Biochemist: The target is IMP cyclohydrolase from Methanocella arvoryzae: MYVGRFVTIGKTNGRLWAGYRVSSRSFPNRYAVKLGDDKVAIMPKDVKDLEKSPYISYNCIRVLPSVAVVTNGSHTDAIVEKIEMGYPIRDALALSLLAMDYEKDSLDTPRIAAVVSRHVAYLGIVTKDGLNVSTFPMGDNECLMVATYEKTMFSRLTVDASSAEEVARKMYDLTFEKPVCAAGAYQVDDHFELGVYNGPQ

The starting nanobody, numbered sequentially, is: QLQLQESGPGLVKPSETLSLTCTVSGGSINDPEYVSGWIRQPPGKGLEWIGHINLLGWIFYEPSLENRVTISVDTSKNQFSLKLSSVTAADTAVYYCARVNLLKRKPHRGQGTLVTVSS

Co-folded model of the target and the binder:
Amino acid sequence: MYVGRFVTIGKTNGRLWAGYRVSSRSFPNRYAVKLGDDKVAIMPKDVKDLEKSPYISYNCIRVLPSVAVVTNGSHTDAIVEKIEMGYPIRDALALSLLAMDYEKDSLDTPRIAAVVSRHVAYLGIVTKDGLNVSTFPMGDNECLMVATYEKTMFSRLTVDASSAEEVARKMYDLTFEKPVCAAGAYQVDDHFELGVYNGPQ
Amino acid sequence: QLQLQESGPGLVKPSETLSLTCTVSGGSINDPEYVSGWIRQPPGKGLEWIGHINLLGWIFYEPSLENRVTISVDTSKNQFSLKLSSVTAADTAVYYCARVNLLKRKPHRGQGTLVTVSS
């Protein structure tokens, strides 16, 4: 099953985490990289790919004290900016998805997003057909997901992780087609640690 | 302010190796947001891409130059370099080093240096 990009929010033994995976047919030559201690970006291996699409490089994860934001595009930054301005997280997510809309490429690619804070998950998606944002209290050993294709309804998975690097690796290893790279954020004390996984070797 | 400065010989004999260095100032060669590379402009022609390298060591070259070109990074000197072997008069050009911020999609280019291939 090809789901494209997907975002996850999970909770394992009381620790919150967020995950992201790039699956791609069109732009498989990308990688995840940590930028400082508060961001993960997706970037092309070949800079010439920037000329082919405005949608292939972006921050996929940003973290604040007690908050992790994960998306498949530059709306990560818009959501974080609204949270920093004091918007309720649900509203920051909904307004950012509405304003930026789905990607205007040949596939009308959905924008997906998830946020976790204080044991509440917020998931959102905007497509050419609609916009959905929902709030979910997180129970232990739960994982919530939304993807750009096939699994575009908010759904549950069984995934546990105990580090940011393990989140990233487990997102990459989920048995969906065309994995490219993955990223994770994992709660340690009062902050989130970041991890990446760019595939075997 | 990110600045790029080319250095190297302005005259190279046919069949020899053209060698240029780009010194990066106002920023680090290790900045993961950037890729580093080289372009050139032969007399009376447009800009031609030569190749680029990123922090993870992914290297991409223009296919017609691939067998003659090497781009490398010296992190201790905050520099990256170009070597082009077996040069001919067709390699006479103004050579520019360049860096591109991958998130902001913003290019930076040096002033350029003329390299003439002549006996």

Structural biologist: All structures and binding effects here are computed rather than measured.

Biochemist: Are the binder mutations N54F and F60K a good or bad idea for binding?

Structural biologist: Neither, really; predicted binding holds steady. In CDR2, F54 settles against target Y31, P44 and K45, while K60 trades contact with target K45 for a salt bridge to D46. Binder H52 and L102 lose contacts, perhaps offsetting that. The start remains the working design.

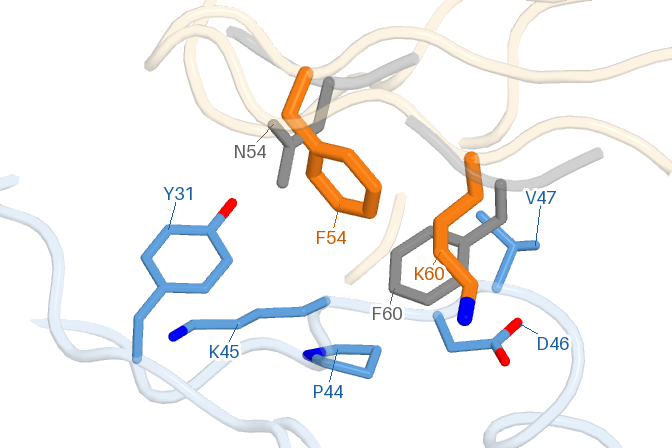
N54F and F60K near target Y31, P44, K45 and D46, with old side chains gray, new ones orange and target residues blue. Each close-up shows one of several predicted models, with close polar atoms joined by dashes; the text goes by what most predictions agree on, which may be fewer bonds.

Biochemist: If we swap in E33L, V35W and W58E, does the binder hold on differently?

Structural biologist: Yes, it is predicted to lose hold badly. The original residues touch target L35, M43, V47 and K45, but the variant has no reliable placement. Tryptophan may be too bulky beside target V47.

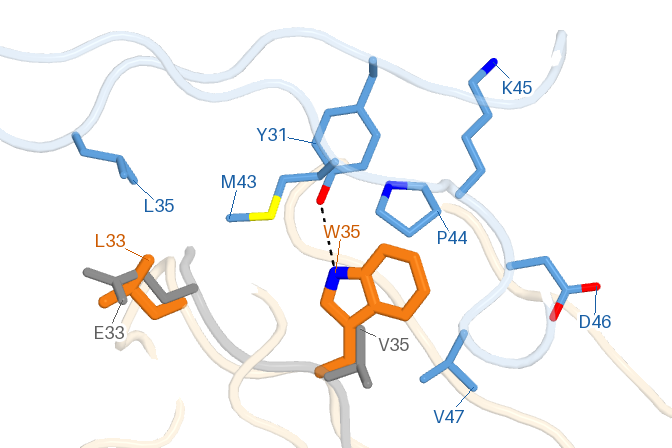
V35W and E33L near target L35, M43 and V47.

Biochemist: Could F60S with L102F cost some grip?

Structural biologist: Yes, the modelled grip loosens sharply, and no convincing pose emerges. Binder F60 lies against target K45 and D46, and binder L102 against M43, V47 and L50, so two patches may be disturbed at once.

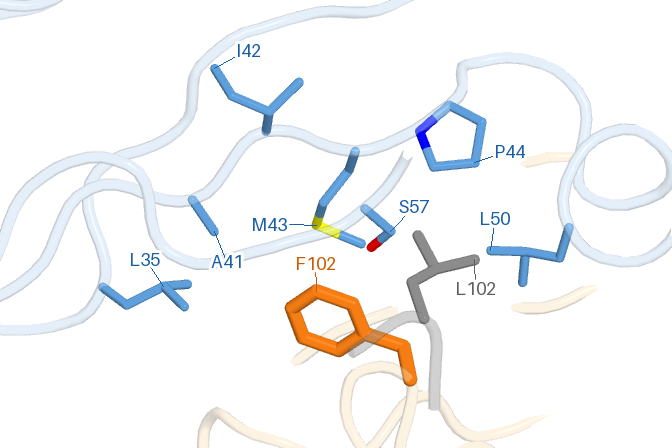
L102F near target M43, L50 and S57.

Biochemist: Should I prioritize W58Q with L103S?

Structural biologist: No, predicted binding falls steeply, leaving the pose uncertain. Binder L103 normally nestles among target A41, M43, S57 and Y58. Small, polar serine probably fills that site poorly, though losing the ring against target K45 may also matter.

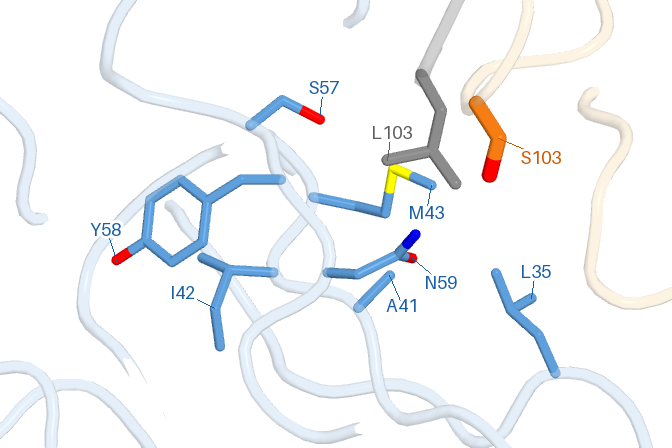
L103S near target A41, M43, S57 and Y58.

Biochemist: What would you anticipate from P32L, W58Y and L102F?

Structural biologist: Essentially no change in predicted binding. Binder L32 still meets target L35, and the tyrosine leaves target K45 for Y31 and a hydrogen bond to N198. Binder F102 adds target P44 but loses the backbone hydrogen bond to S57. Gains and losses may cancel.

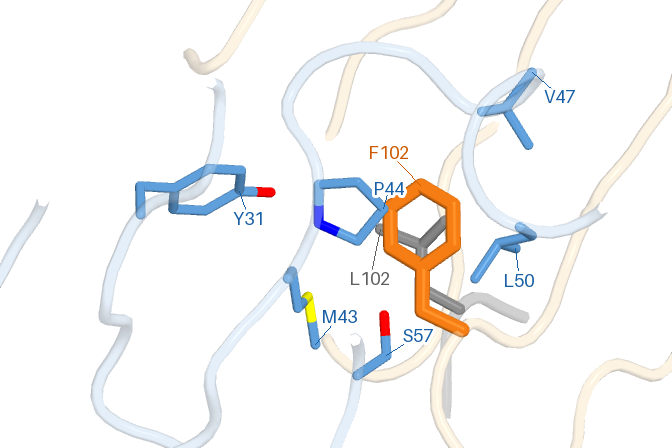
L102F near target M43, P44, V47 and L50.

Biochemist: After L56A and F60K, does it bind more or less avidly?

Structural biologist: More avidly, by prediction, making this the working design. Alanine largely withdraws from target Y31, while lysine rests against target D46, where positive charge plausibly suits. Binder framework residues also gain: W49 reaches target V47, and E62 forms a salt bridge with target K48. Neither mutation can be credited alone.

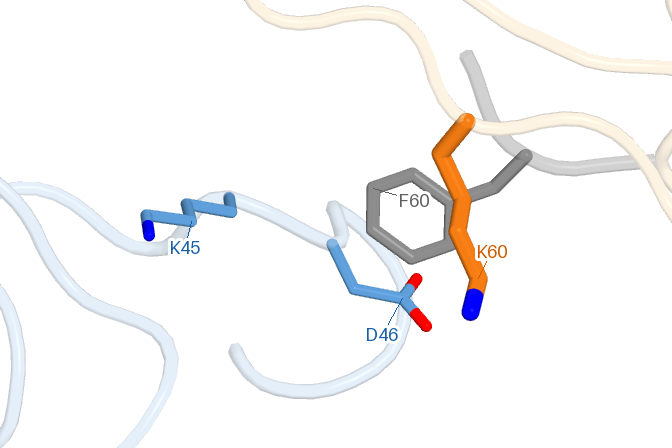
F60K near target K45 and D46.

Biochemist: V35S, N54P, W58Y and K60N: good idea or bad?

Structural biologist: Neither; computed binding stays level, so we keep the working design. Tyrosine preserves contact with target Y31 and K45, and binder N60 hydrogen-bonds to that lysine's backbone. In exchange, proline loses the hydrogen bond to target Y31, and serine only grazes target V47.

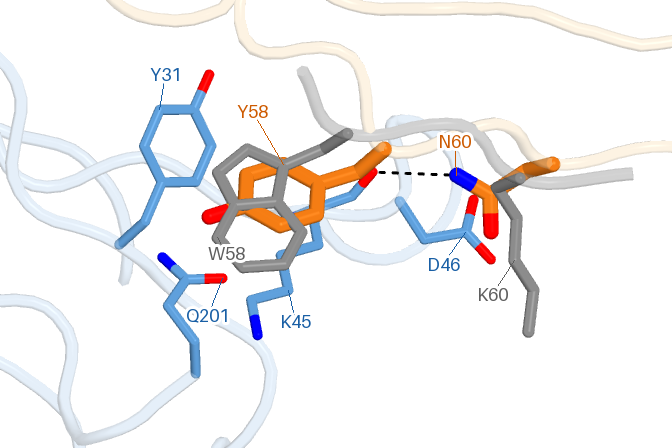
W58Y and K60N near target Y31, K45 and D46.

Biochemist: Does swapping in N54I and L103Y alter its hold?

Structural biologist: Yes, the predicted hold is far weaker, with no dependable pose. Isoleucine cannot reproduce asparagine's side-chain hydrogen bonding at target Y31, and tyrosine may crowd target A41 and M43. Together with the L103S trial, this suggests binder position 103 prefers a medium-sized hydrophobic residue.

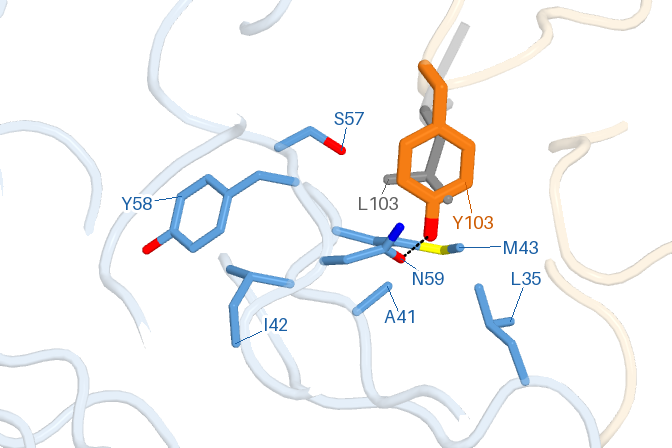
L103Y near target A41, M43 and Y58.

Biochemist: Could H52Y, L102I and R105V cost it grip?

Structural biologist: Yes, the expected grip loosens greatly. Binder Y52 keeps histidine's contacts, but I102 loses the backbone hydrogen bond to target S57. Binder R105 hydrogen-bonds to the backbone of target L50 and S53, near a helix end, whereas valine makes no lasting contact. Losing that anchor is a likely contributor.

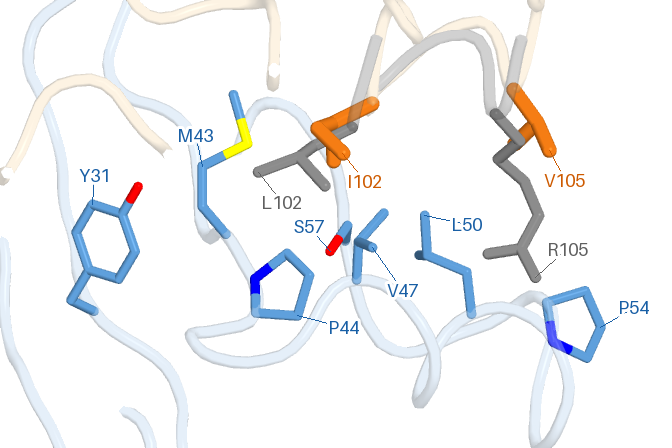
L102I and R105V near target M43, L50, P54 and S57.

Biochemist: Should P32L with L102F be a priority?

Structural biologist: No, predicted binding falls. Binder L32 only brushes the target strand around L35. Binder F102 keeps leucine's contacts and adds target V47, yet binder E33, V35 and W49 each lose a contact. The larger ring may shift how the nanobody sits.

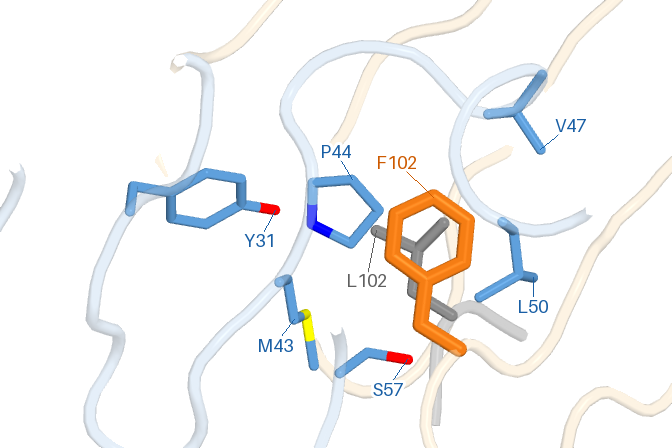
L102F near target M43, P44, V47 and L50.

Biochemist: What would you expect from W58Y, V100I, L102V and R105I?

Structural biologist: A decline in modelled binding. Binder Y58 and V102 retain their predecessors' packing, but I100 scarcely reaches target V47. Binder I105 loses arginine's hydrogen bonds to the target backbone, which a hydrocarbon side chain cannot supply.

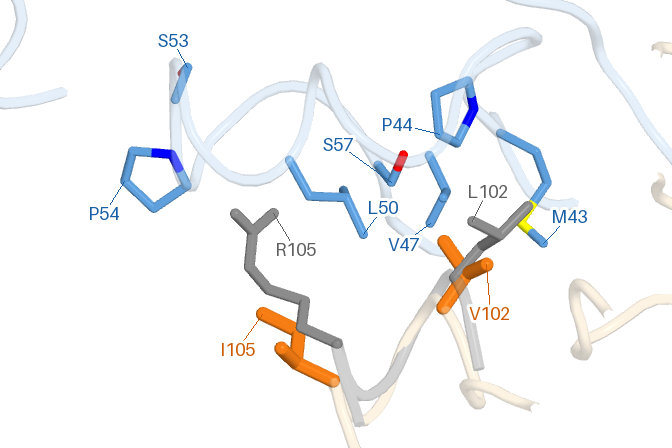
L102V and R105I near target M43, L50 and S53.

Biochemist: With P32L, N54S, W58Y and L102F, is binding more or less avid?

Structural biologist: Much less avid, the prediction says. Binder L32 moves to target V33, serine drops the hydrogen bond to target Y31, and binder E62 loses its salt bridge. New contacts appear too, so the size of the drop is not well explained.

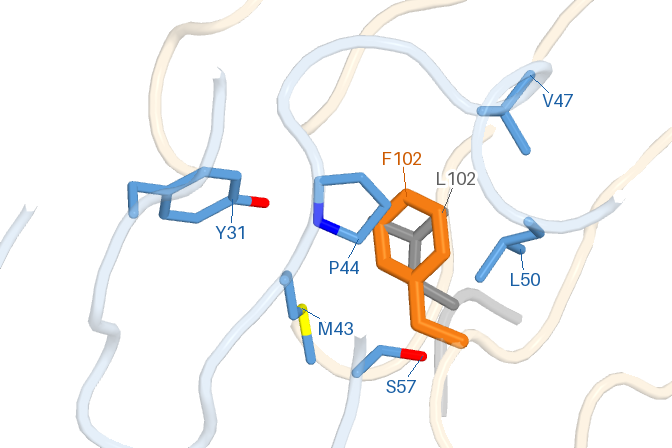
L102F near target M43, P44, L50 and S57.

Biochemist: Are H52Y, A56M and W58E a good idea?

Structural biologist: A bad one; predicted binding drops sharply. Glutamate forms a salt bridge with target K45 but abandons Y31. Methionine does touch target Y31, though binder N54 loses its hydrogen bond there. A charge pair may be a poor substitute for an aromatic ring, although H52Y could also contribute.

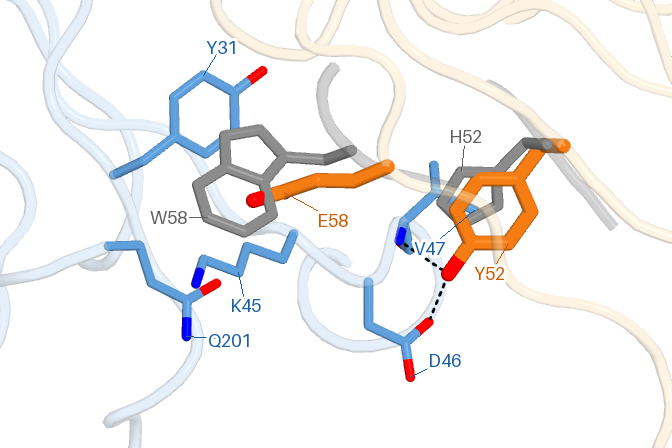
H52Y and W58E near target Y31, K45, D46 and V47.

Biochemist: If we swap in I29V, P32L and W58Y, does it hold on differently?

Structural biologist: Yes, it is predicted to hold better, and becomes the working design. In CDR1, V29 makes no stable target contact, and L32 shifts from target L35 to V33. Tyrosine still lies against target Y31 and K45. These modest changes hardly explain the gain, but they cast suspicion on L102F in the earlier declines involving P32L.

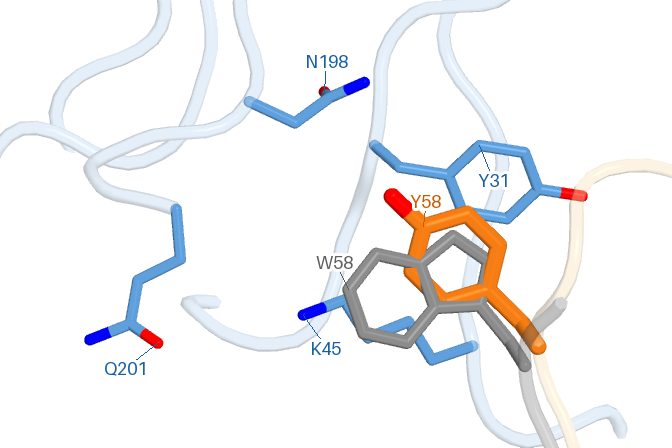
W58Y near target Y31, K45 and N198.

Biochemist: Could N30S, N54S, L55A and P107L loosen the grip?

Structural biologist: No, the computed grip tightens slightly, and all four are carried forward. Binder positions 30, 55 and 107 have no persistent target contact before or after. Binder S54 gives up the hydrogen bond to target Y31, while binder A56 now leans on that ring. The contacts offer no clear cause.

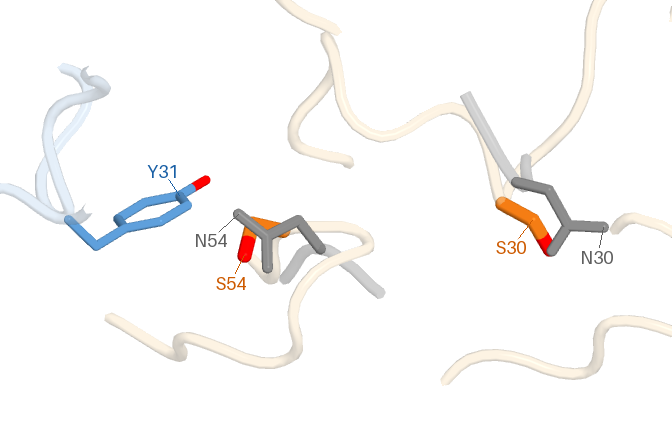
N54S and N30S, shown with target Y31.

Biochemist: Should I prioritize V35S, S54P, A55G and K60S?

Structural biologist: No, predicted binding slips slightly. Proline gains packing against target Y31, but binder S60 hardly reaches target D46, and binder E62 loses its salt bridge to K48. A longer side chain at 60 may suit better.

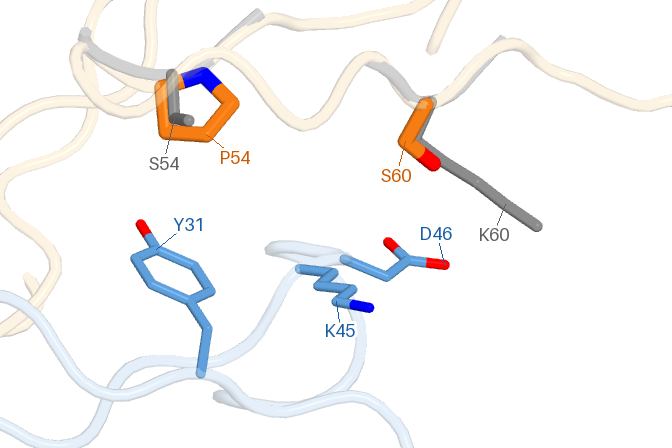
K60S and S54P near target Y31, K45 and D46.

Biochemist: What outcome would you anticipate for L32M with R105F?

Structural biologist: A predicted decline. Methionine keeps target V33 but loses L35. Phenylalanine rests on target L50 and S57 without arginine's hydrogen bonds, suggesting that packing alone does not replace them.

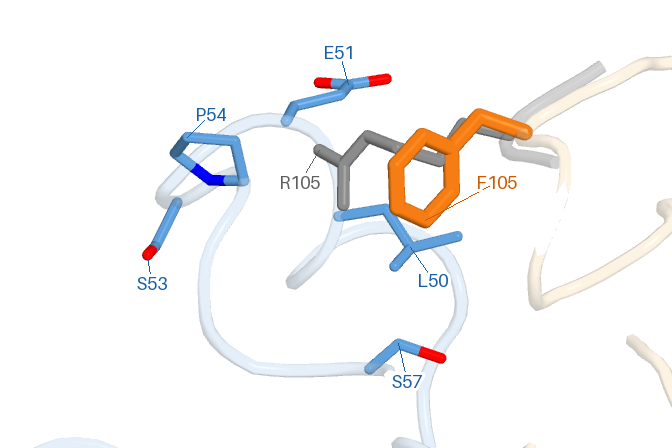
R105F near target L50, S53 and S57.

Biochemist: Which design comes out best overall?

Structural biologist: The working design carrying I29V, N30S, P32L, N54S, L55A, L56A, W58Y, F60K and P107L. It is predicted to bind far better than the start, with a confidently modelled interface: QLQLQESGPGLVKPSETLSLTCTVSGGSVSDLEYVSGWIRQPPGKGLEWIGHISAAGYIKYEPSLENRVTISVDTSKNQFSLKLSSVTAADTAVYYCARVNLLKRKLHRGQGTLVTVSS

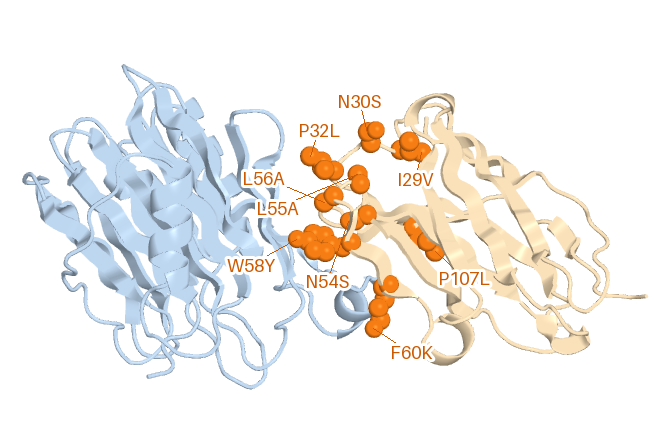
The final complex, with the target pale blue, the binder pale orange and side chains that differ from the start as orange spheres.

Biochemist: So what does this target want from a binder?

Structural biologist: The mutations come in groups, so individual preferences are inferences. In CDR3, the predictions favor leucines at 102 and 103 against the hydrophobic patch of target A41, M43 and P44, valine at 100 on target V47, and arginine at 105 to bond with the backbone of target L50 and S53.

In CDR2, they favor histidine at 52 against target D46 and V47, an aromatic ring at 58 across target Y31 and K45, and alanine at 56 paired with lysine at 60, beside target D46. Binder L32 and E33 cover target V33, L35 and M43, while framework W49 and E62 engage target K48.

Binder position 54 looks comparatively forgiving. The predictions argue against hydrophobic replacements for R105, serine or tyrosine at 103, glutamate or glutamine at 58, and tyrosine at 52, and no variant replacing L102 comes out ahead.